# Designing a minibinder against a YdhG-like domain

The chosen site on this YdhG-like domain-containing protein from Alphaproteobacteria is a chemical patchwork. Tyrosines and a methionine offer greasy surface, but they lie among amides, lysines, arginine and aspartate, spread over strands and loops. A binder has to cover the nonpolar parts while finding partners for the polar groups it shields from water.

Target sequence: MVQSKAATVDDWLETVEPARRPVLEAVRAAALRNFPGLTEGMRYGMPTYAKDVTTDPAFAFNSQKQYISLYVSPRVHAQNAEALKGLDAGKSCIRFRRPEQIDLALVDKLLADTARLDAAED

Starting design, a helical minibinder of 86 residues: GVKNLKVTKKTFDKAHEEANKVYEKEGLEDDEAEPYFIAKAYFLNPGFVITEKRVEEAKKEIKNNPELKKAFDIFLKTLIKLAKKQ

Folding the sequences together gives this model.
Amino acid sequence: MVQSKAATVDDWLETVEPARRPVLEAVRAAALRNFPGLTEGMRYGMPTYAKDVTTDPAFAFNSQKQYISLYVSPRVHAQNAEALKGLDAGKSCIRFRRPEQIDLALVDKLLADTARLDAAED
Amino acid sequence: GVKNLKVTKKTFDKAHEEANKVYEKEGLEDDEAEPYFIAKAYFLNPGFVITEKRVEEAKKEIKNNPELKKAFDIFLKTLIKLAKKQ
Repeated sequence: MVQSKAATVDDWLETVEPARRPVLEAVRAAALRNFPGLTEGMRYGMPTYAKDVTTDPAFAFNSQKQYISLYVSPRVHAQNAEALKGLDAGKSCIRFRRPEQIDLALVDKLLADTARLDAAED
Repeated sequence: GVKNLKVTKKTFDKAHEEANKVYEKEGLEDDEAEPYFIAKAYFLNPGFVITEKRVEEAKKEIKNNPELKKAFDIFLKTLIKLAKKQ
């Protein structure tokens, strides 16, 4: 695992494996598109999106040594169970061992659902 | 039997902080936050309750990742220890 000491996601993107950077930038772009009301930051050594520094992140992602990980709520995960079929998915995380496995349309759907759920709970 | 062990959010977060110190000491390179998010998924819903069933479900998620399994076991052990002292 790479534990970044980067203070910003911009700086973090300079530390990731270059071969993964284009897809990680696309995931970040999707998060910024779907979360205009959330704050992007670095928590737990990885990009996070939360209402502020005192609230748990609604979404996070990281570049691990062997995979890219996305963290979504169990409700968003369950709402998308059919689309997640065949992926390495737990109740709150999705792991992509090869960057080309990331379907950006699916990522956008997961993040849109996350934004919708987050707005309804607040 | 099965024993329900309720954990406050404060205790949950403290367990994460203490486990992170162990990860550093043991030289674990896994993501410090992943055990935290796994534990949240299985124990936060509903209401920060640790049961044998929820522990088993969480362990099934990660059984094929030895580093993550080790990190999660450390987090879980710390969490149970602190929860018993609440």

All structures and binding outcomes here come from computer prediction, not from measurement. Each mutant is built on and compared with the reference, meaning the best design so far. Changes are always in the binder.

## Asn65→Met

Asn65→Met is expected to hurt binding. From a binder loop, the asparagine hydrogen-bonds to Tyr67 on a target strand. Methionine gives up that bond and lies against the target's Arg95 instead, which seems a poor exchange for a well-placed polar contact.

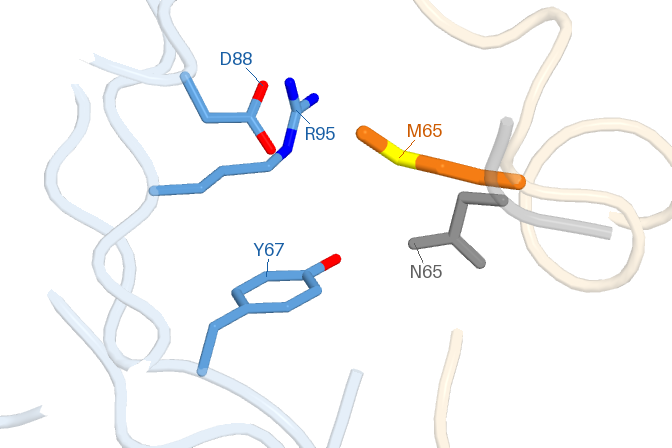
Asn65→Met near the target's Tyr67, Asp88 and Arg95, with the old side chain in gray, the new one in orange and target residues in blue. Throughout, dashed lines are the polar contacts of just the one model drawn; a bond that most other predictions lack is treated as absent in the text.

## Asp31→Met

This change is also expected to hurt. The loop aspartate hydrogen-bonds to the target's Asn62 and Gln64, whereas methionine finds no lasting contact. Binder Glu32 and Ala33 settle against the target's Tyr44 and Met46, but that apparently fails to repay the lost bonds in this pose.

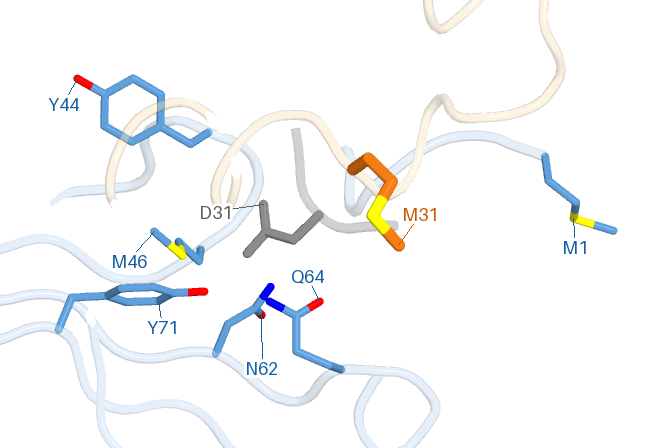
Asp31→Met, with the target's Tyr44, Met46, Asn62 and Gln64.

## Lys9→Tyr/Ile38→His

Together, Lys9→Tyr/Ile38→His are expected to hurt badly, and the model can no longer place the binder reliably. In the reference, Lys9 on helix 1 forms a salt bridge with the target's Asp56, while Ile38 on helix 2 grazes its Ser92 and Arg95. Either the lost charge or the polar ring replacing isoleucine could be responsible.

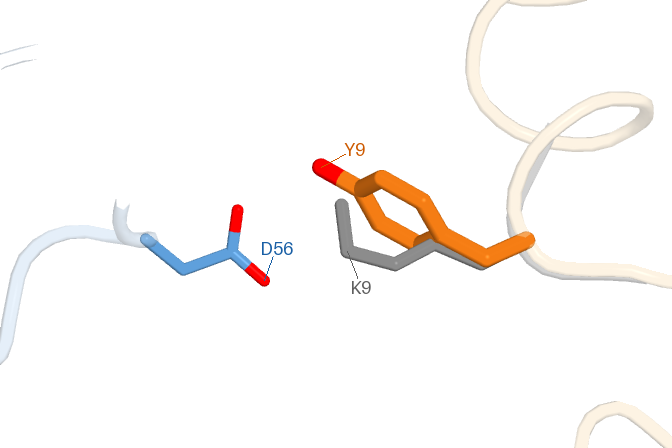
Lys9→Tyr beside the target's Asp56, with the mutant laid onto the reference pose.

## Glu34→Asp/Glu61→Ala

Predicted binding suffers heavily with Glu34→Asp/Glu61→Ala, leaving no dependable binding arrangement. Glu34 on helix 2 and Glu61 on helix 3 both form salt bridges with the target's Arg95. Glu34 also hydrogen-bonds to the target's Tyr67 and rests on Tyr71. Shortening one acid and removing the other plausibly undoes this network, though their shares cannot be separated.

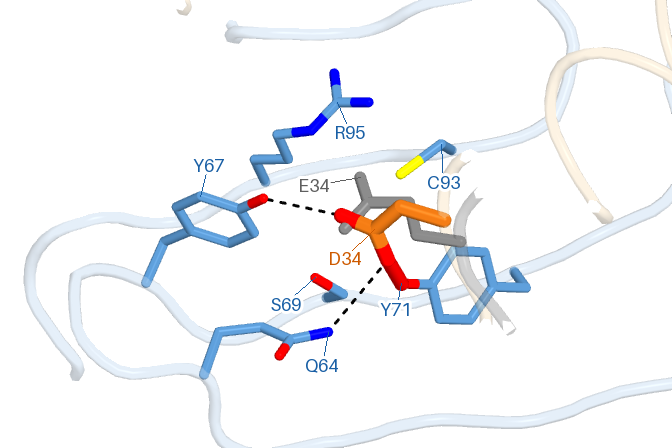
Glu34→Asp among the target's Gln64, Tyr67, Tyr71 and Arg95.

## Tyr42→Phe

Small as it is, Tyr42→Phe is expected to hurt a great deal. Both rings, on helix 2, lie against the target's Lys91, and binder Lys40 even gains packing with the target's Asp56. The result suggests that the hydroxyl matters, but the contacts do not show why.

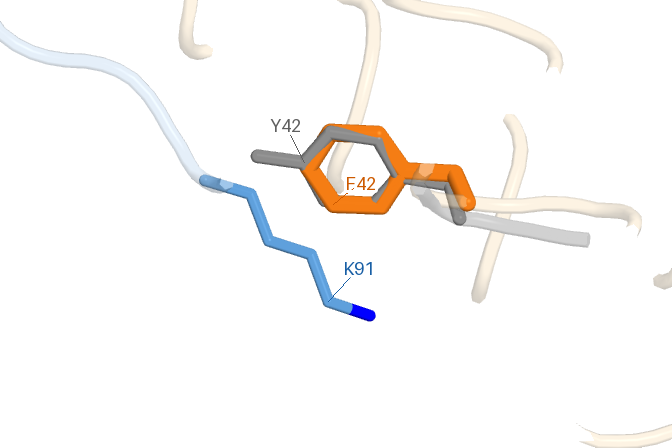
Tyr42→Phe next to the target's Lys91.

## Glu26→Leu

The mutant carrying Glu26→Leu is expected to bind less well. Neither side chain keeps contact with the target from this helix 1 position, and binder Ala33 gains packing on the target's Met46. The interface therefore offers no explanation, and any effect may act through the binder's own fold or charge.

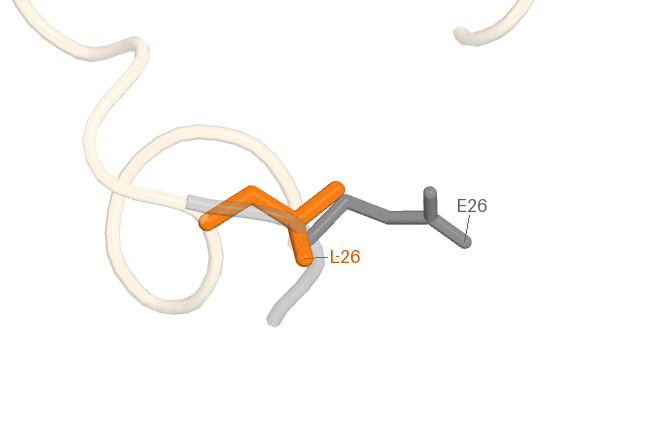
Glu26→Leu, with no target residue near enough to be drawn.

## Ala41→Ser

Ala41→Ser is expected to hurt. The alanine, on helix 2, nestles against Lys91 and Ser92 in a target loop. Serine hydrogen-bonds to that Ser92 but loses the packing. A hydroxyl must shed water to make such a bond, which may be why the plain methyl group fares better.

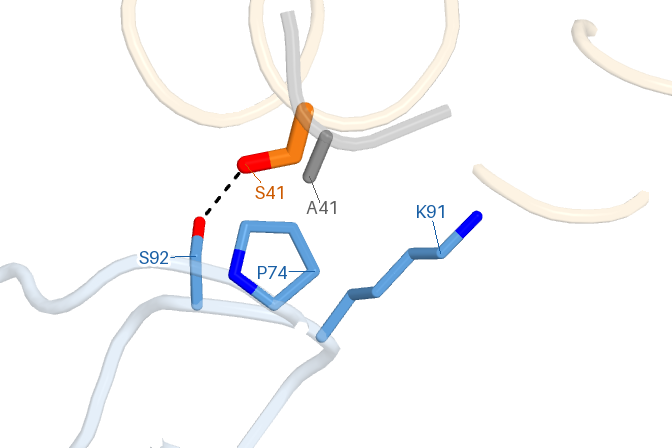
Ala41→Ser facing the target's Pro74, Lys91 and Ser92.

## Phe37→Tyr

Phe37→Tyr is expected to help, and this mutant becomes the reference. Both rings reach from helix 2 onto the patch formed by the target's Tyr44, Met46 and Tyr71. Tyrosine preserves that packing, and its hydroxyl may suit the partly polar surroundings, although no new hydrogen bond appears to account for the gain.

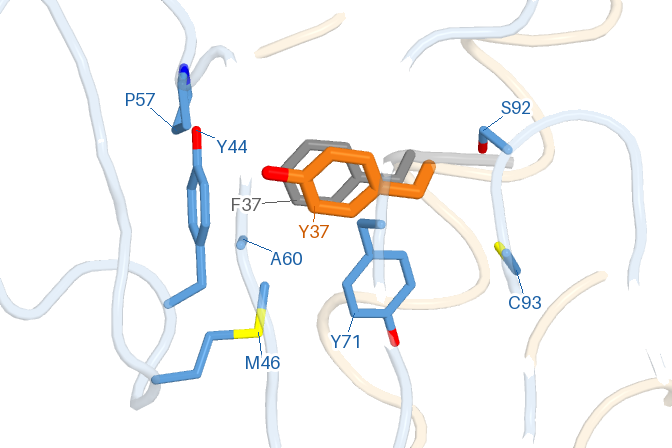
Phe37→Tyr, with target residues including Tyr44, Met46 and Tyr71.

## Glu61→Gln

A large loss in predicted binding follows Glu61→Gln. In the new reference, the glutamate packs against the target's Gly90, hydrogen-bonds to the Lys91 backbone and pairs with Arg95. Glutamine, similar in size but neutral, only skims these residues. This isolated change points to the negative charge as what holds the side chain in place.

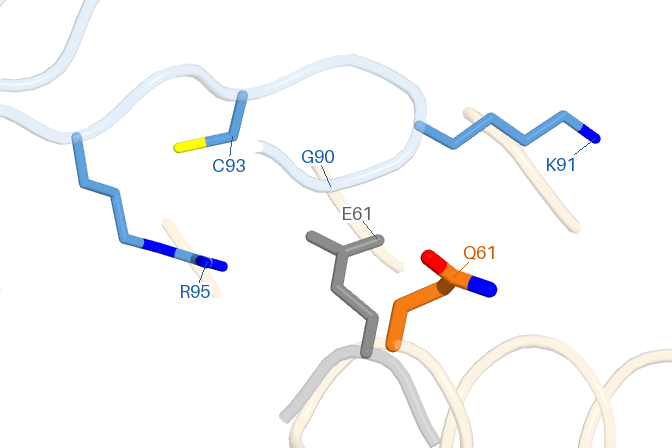
Glu61→Gln near the target's Gly90, Lys91 and Arg95.

## Glu57→Ala/Leu68→Asn

This pair is expected to hurt. Glu57 on helix 3 lightly touches the target's Lys91, a contact that alanine loses. Leu68 on helix 4 brushes the target's Tyr67 and Arg95, and asparagine there hydrogen-bonds to Tyr67. Other hydrogen bonds form too, but binder Glu29 loses its salt bridge with the target's Lys65. Added bonds thus do not guarantee a better prediction, and neither change can be singled out.

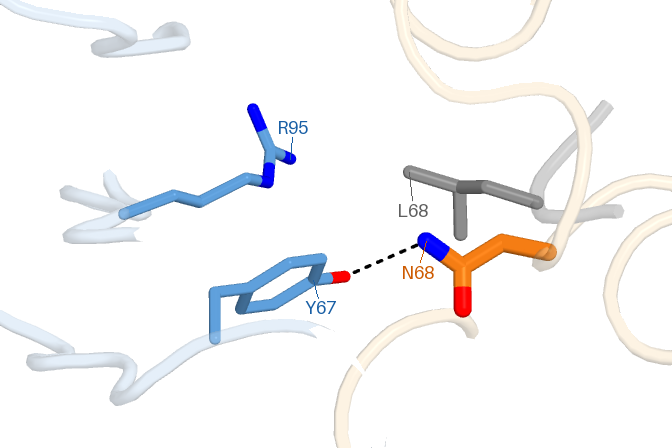
Leu68→Asn beside the target's Tyr67 and Arg95.

## Ala33→Arg

Ala33→Arg is expected to hurt severely. The alanine on helix 2 sits against the target's Tyr44, and arginine extends the contact to Met46. Meanwhile, binder Glu34 loses the hydrogen bond it makes to the target's Gln64 in the reference. A long, charged side chain probably fits this greasy spot poorly and disturbs its neighbor.

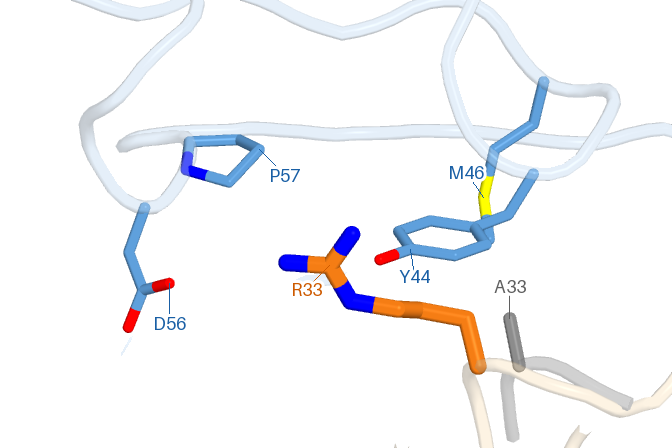
Ala33→Arg, with the target's Tyr44, Met46, Asp56 and Pro57.

## Glu34→Ile/Leu68→Asn

With Glu34→Ile/Leu68→Asn, expected binding falls sharply and no trustworthy complex emerges. Isoleucine cannot reproduce the glutamate's hydrogen bonds to the target's Gln64 and Tyr67 or its salt bridge to Arg95. The earlier mutant containing Leu68→Asn still docks, so suspicion falls mainly on position 34, without proof.

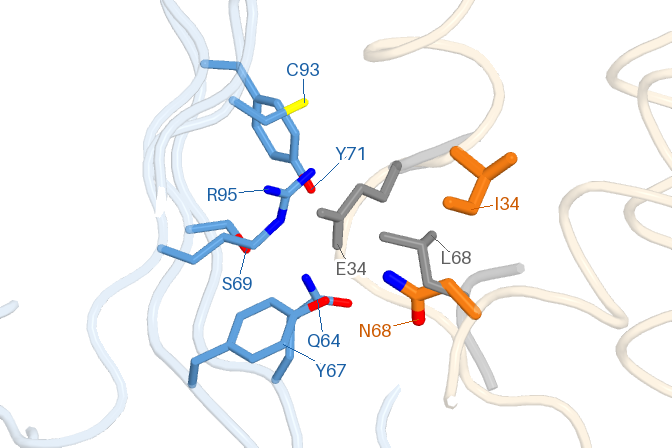
Glu34→Ile/Leu68→Asn laid onto the reference pose, near the target's Gln64, Tyr67, Tyr71 and Arg95.

## Tyr37→Leu/Lys40→Gly

These changes are expected to hurt greatly. Leucine still meets the target's Met46 and Tyr71 but not Tyr44, and glycine removes the salt bridge from binder Lys40 to the target's Asp56. Binder Glu34 also loses its bond to the target's Gln64, and binder Ala41 its packing on the target's Lys91. Reduced coverage, lost charge and glycine's tendency to loosen a helix could all contribute.

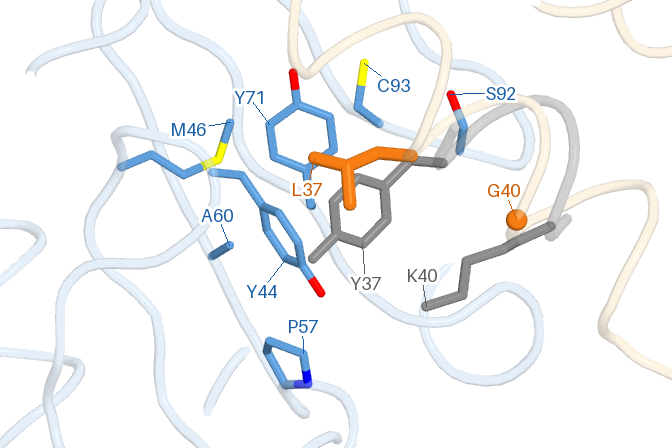
Tyr37→Leu/Lys40→Gly, with target residues including Tyr44, Met46 and Tyr71.

## Ile38→Ala

On its own, Ile38→Ala is expected to hurt badly, and the binder's placement becomes uncertain. The isoleucine makes only glancing contact with the target's Cys93 and Arg95, too little to explain such a loss. Its bulk may support helix 2 or the nearby glutamates, which would also fit the result for the mutant with histidine here.

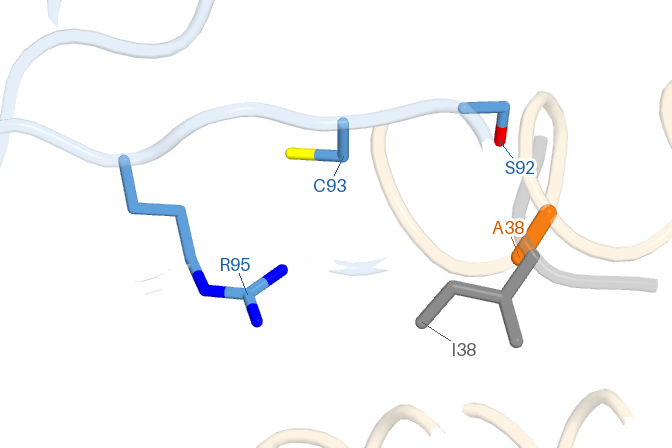
Ile38→Ala near the target's Ser92, Cys93 and Arg95.

## Glu32→Thr/Glu34→Lys

Glu32→Thr/Glu34→Lys is expected to hurt. Lysine packs on the target's Cys93 but puts a positive charge near Arg95. The salt bridges from binder Glu61 to that arginine and from binder Glu29 to the target's Lys65 disappear.

Threonine at the start of helix 2, however, packs on the target's Val2 and hydrogen-bonds to Gln3, which the glutamate hardly reaches. Binder Asp31 also bonds to the target's Gln64 and Tyr67, partners of the former Glu34. These substitutes may explain why the complex survives the charge reversal.

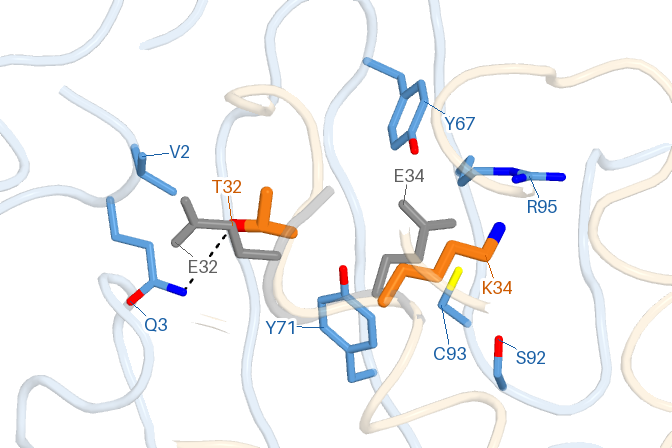
Glu32→Thr/Glu34→Lys, with the target's Val2, Gln3, Cys93 and Arg95.

## Glu34→Leu/Glu61→Gln

The expected harm from Glu34→Leu/Glu61→Gln is large, and the model settles on no credible pose. Both acids that pair with the target's Arg95 are now neutral, and leucine cannot hydrogen-bond to its Gln64 or Tyr67. Since Glu61→Gln is very damaging alone, the leucine's own contribution is unclear.

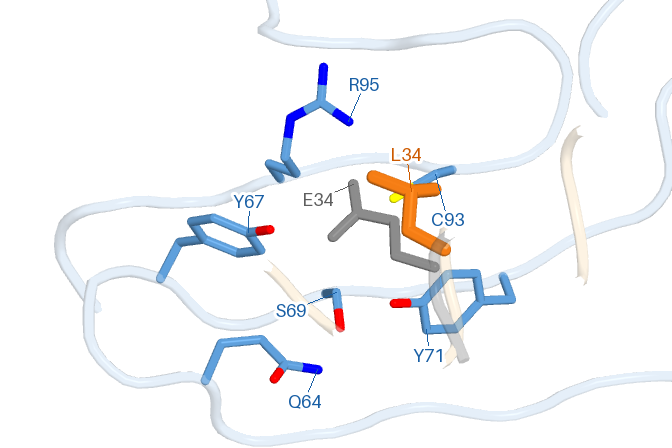
Glu34→Leu among the target's Gln64, Tyr67, Tyr71 and Arg95.

## Asp31→Tyr/Tyr36→Ile

Asp31→Tyr/Tyr36→Ile is expected to help, and both changes are kept. In this reference, Asp31 only grazes the target's Gln64, so it has less to lose than in the starting design. Its replacement lightly touches the target's Gln64 and Lys65. On helix 2, isoleucine packs against the target's Tyr44, which Tyr36 merely brushes in the reference.

The binder also shifts on the target. Its Glu32 now pairs with the target's Lys5 and rests on Tyr44, while its Glu67 takes over from Glu29 as the partner of the target's Lys65. The gain may come from this reseating, and neither change can be credited alone.

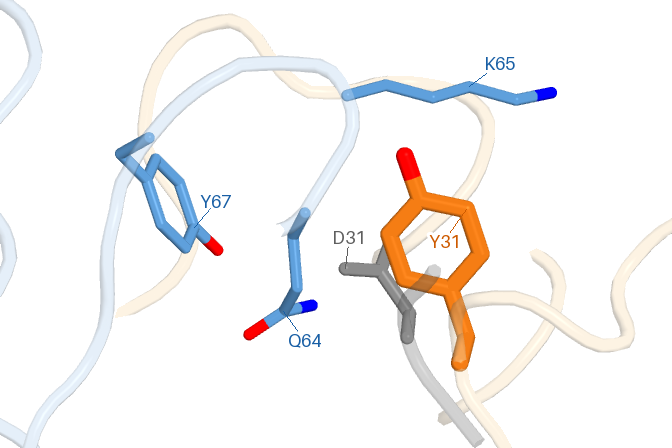
Asp31→Tyr beside the target's Gln64, Lys65 and Tyr67.

## The resulting design

The best design carries Asp31→Tyr/Tyr36→Ile/Phe37→Tyr. It is predicted to bind far better than the starting design, and its interface is modelled with confidence.

Final sequence: GVKNLKVTKKTFDKAHEEANKVYEKEGLEDYEAEPIYIAKAYFLNPGFVITEKRVEEAKKEIKNNPELKKAFDIFLKTLIKLAKKQ

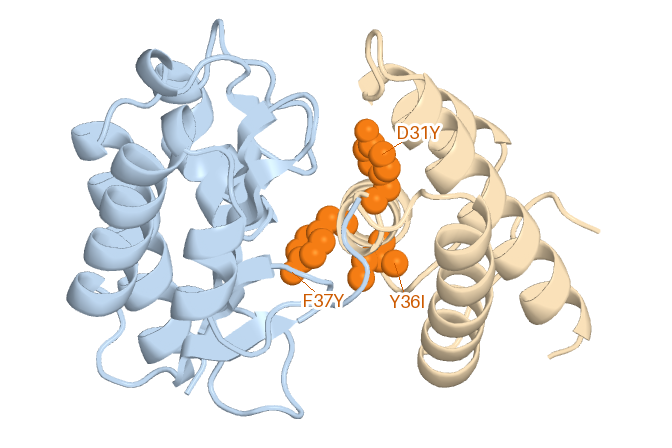
The final complex, with the target in pale blue, the binder in pale orange and side chains that differ from the start as orange spheres.

## What this target wants from a binder

The predictions favor glutamates at binder positions 34 and 61, both paired with the target's Arg95. Glu34 also bonds to the target's Gln64 and Tyr67, and Glu61 grips its loop from Gly90 to Ser92. The evidence for charge is cleanest at 61, since 34 is only changed in combinations. Binder Asn65 adds a hydrogen bond to the target's Tyr67.

Over the target's Tyr44, Met46 and Tyr71, they favor close packing from helix 2: a small alanine at 33, tyrosine at 37 and, less certainly, isoleucine at 36. Against its Lys91 and Ser92, the preferred binder residues are bulky Ile38, small Ala41 and Tyr42 with its hydroxyl. Complementary charges line the rim, with binder Lys40, Glu32 and Glu67 meeting the target's Asp56, Lys5 and Lys65, although none is tested alone.

The predictions argue against neutralizing or reversing the charges facing the target's Arg95, putting arginine at binder position 33, trimming Ile38, or trading the snug fit of Ala41 for a hydrogen bond. Even a binder residue with little or no target contact should not be assumed free to change.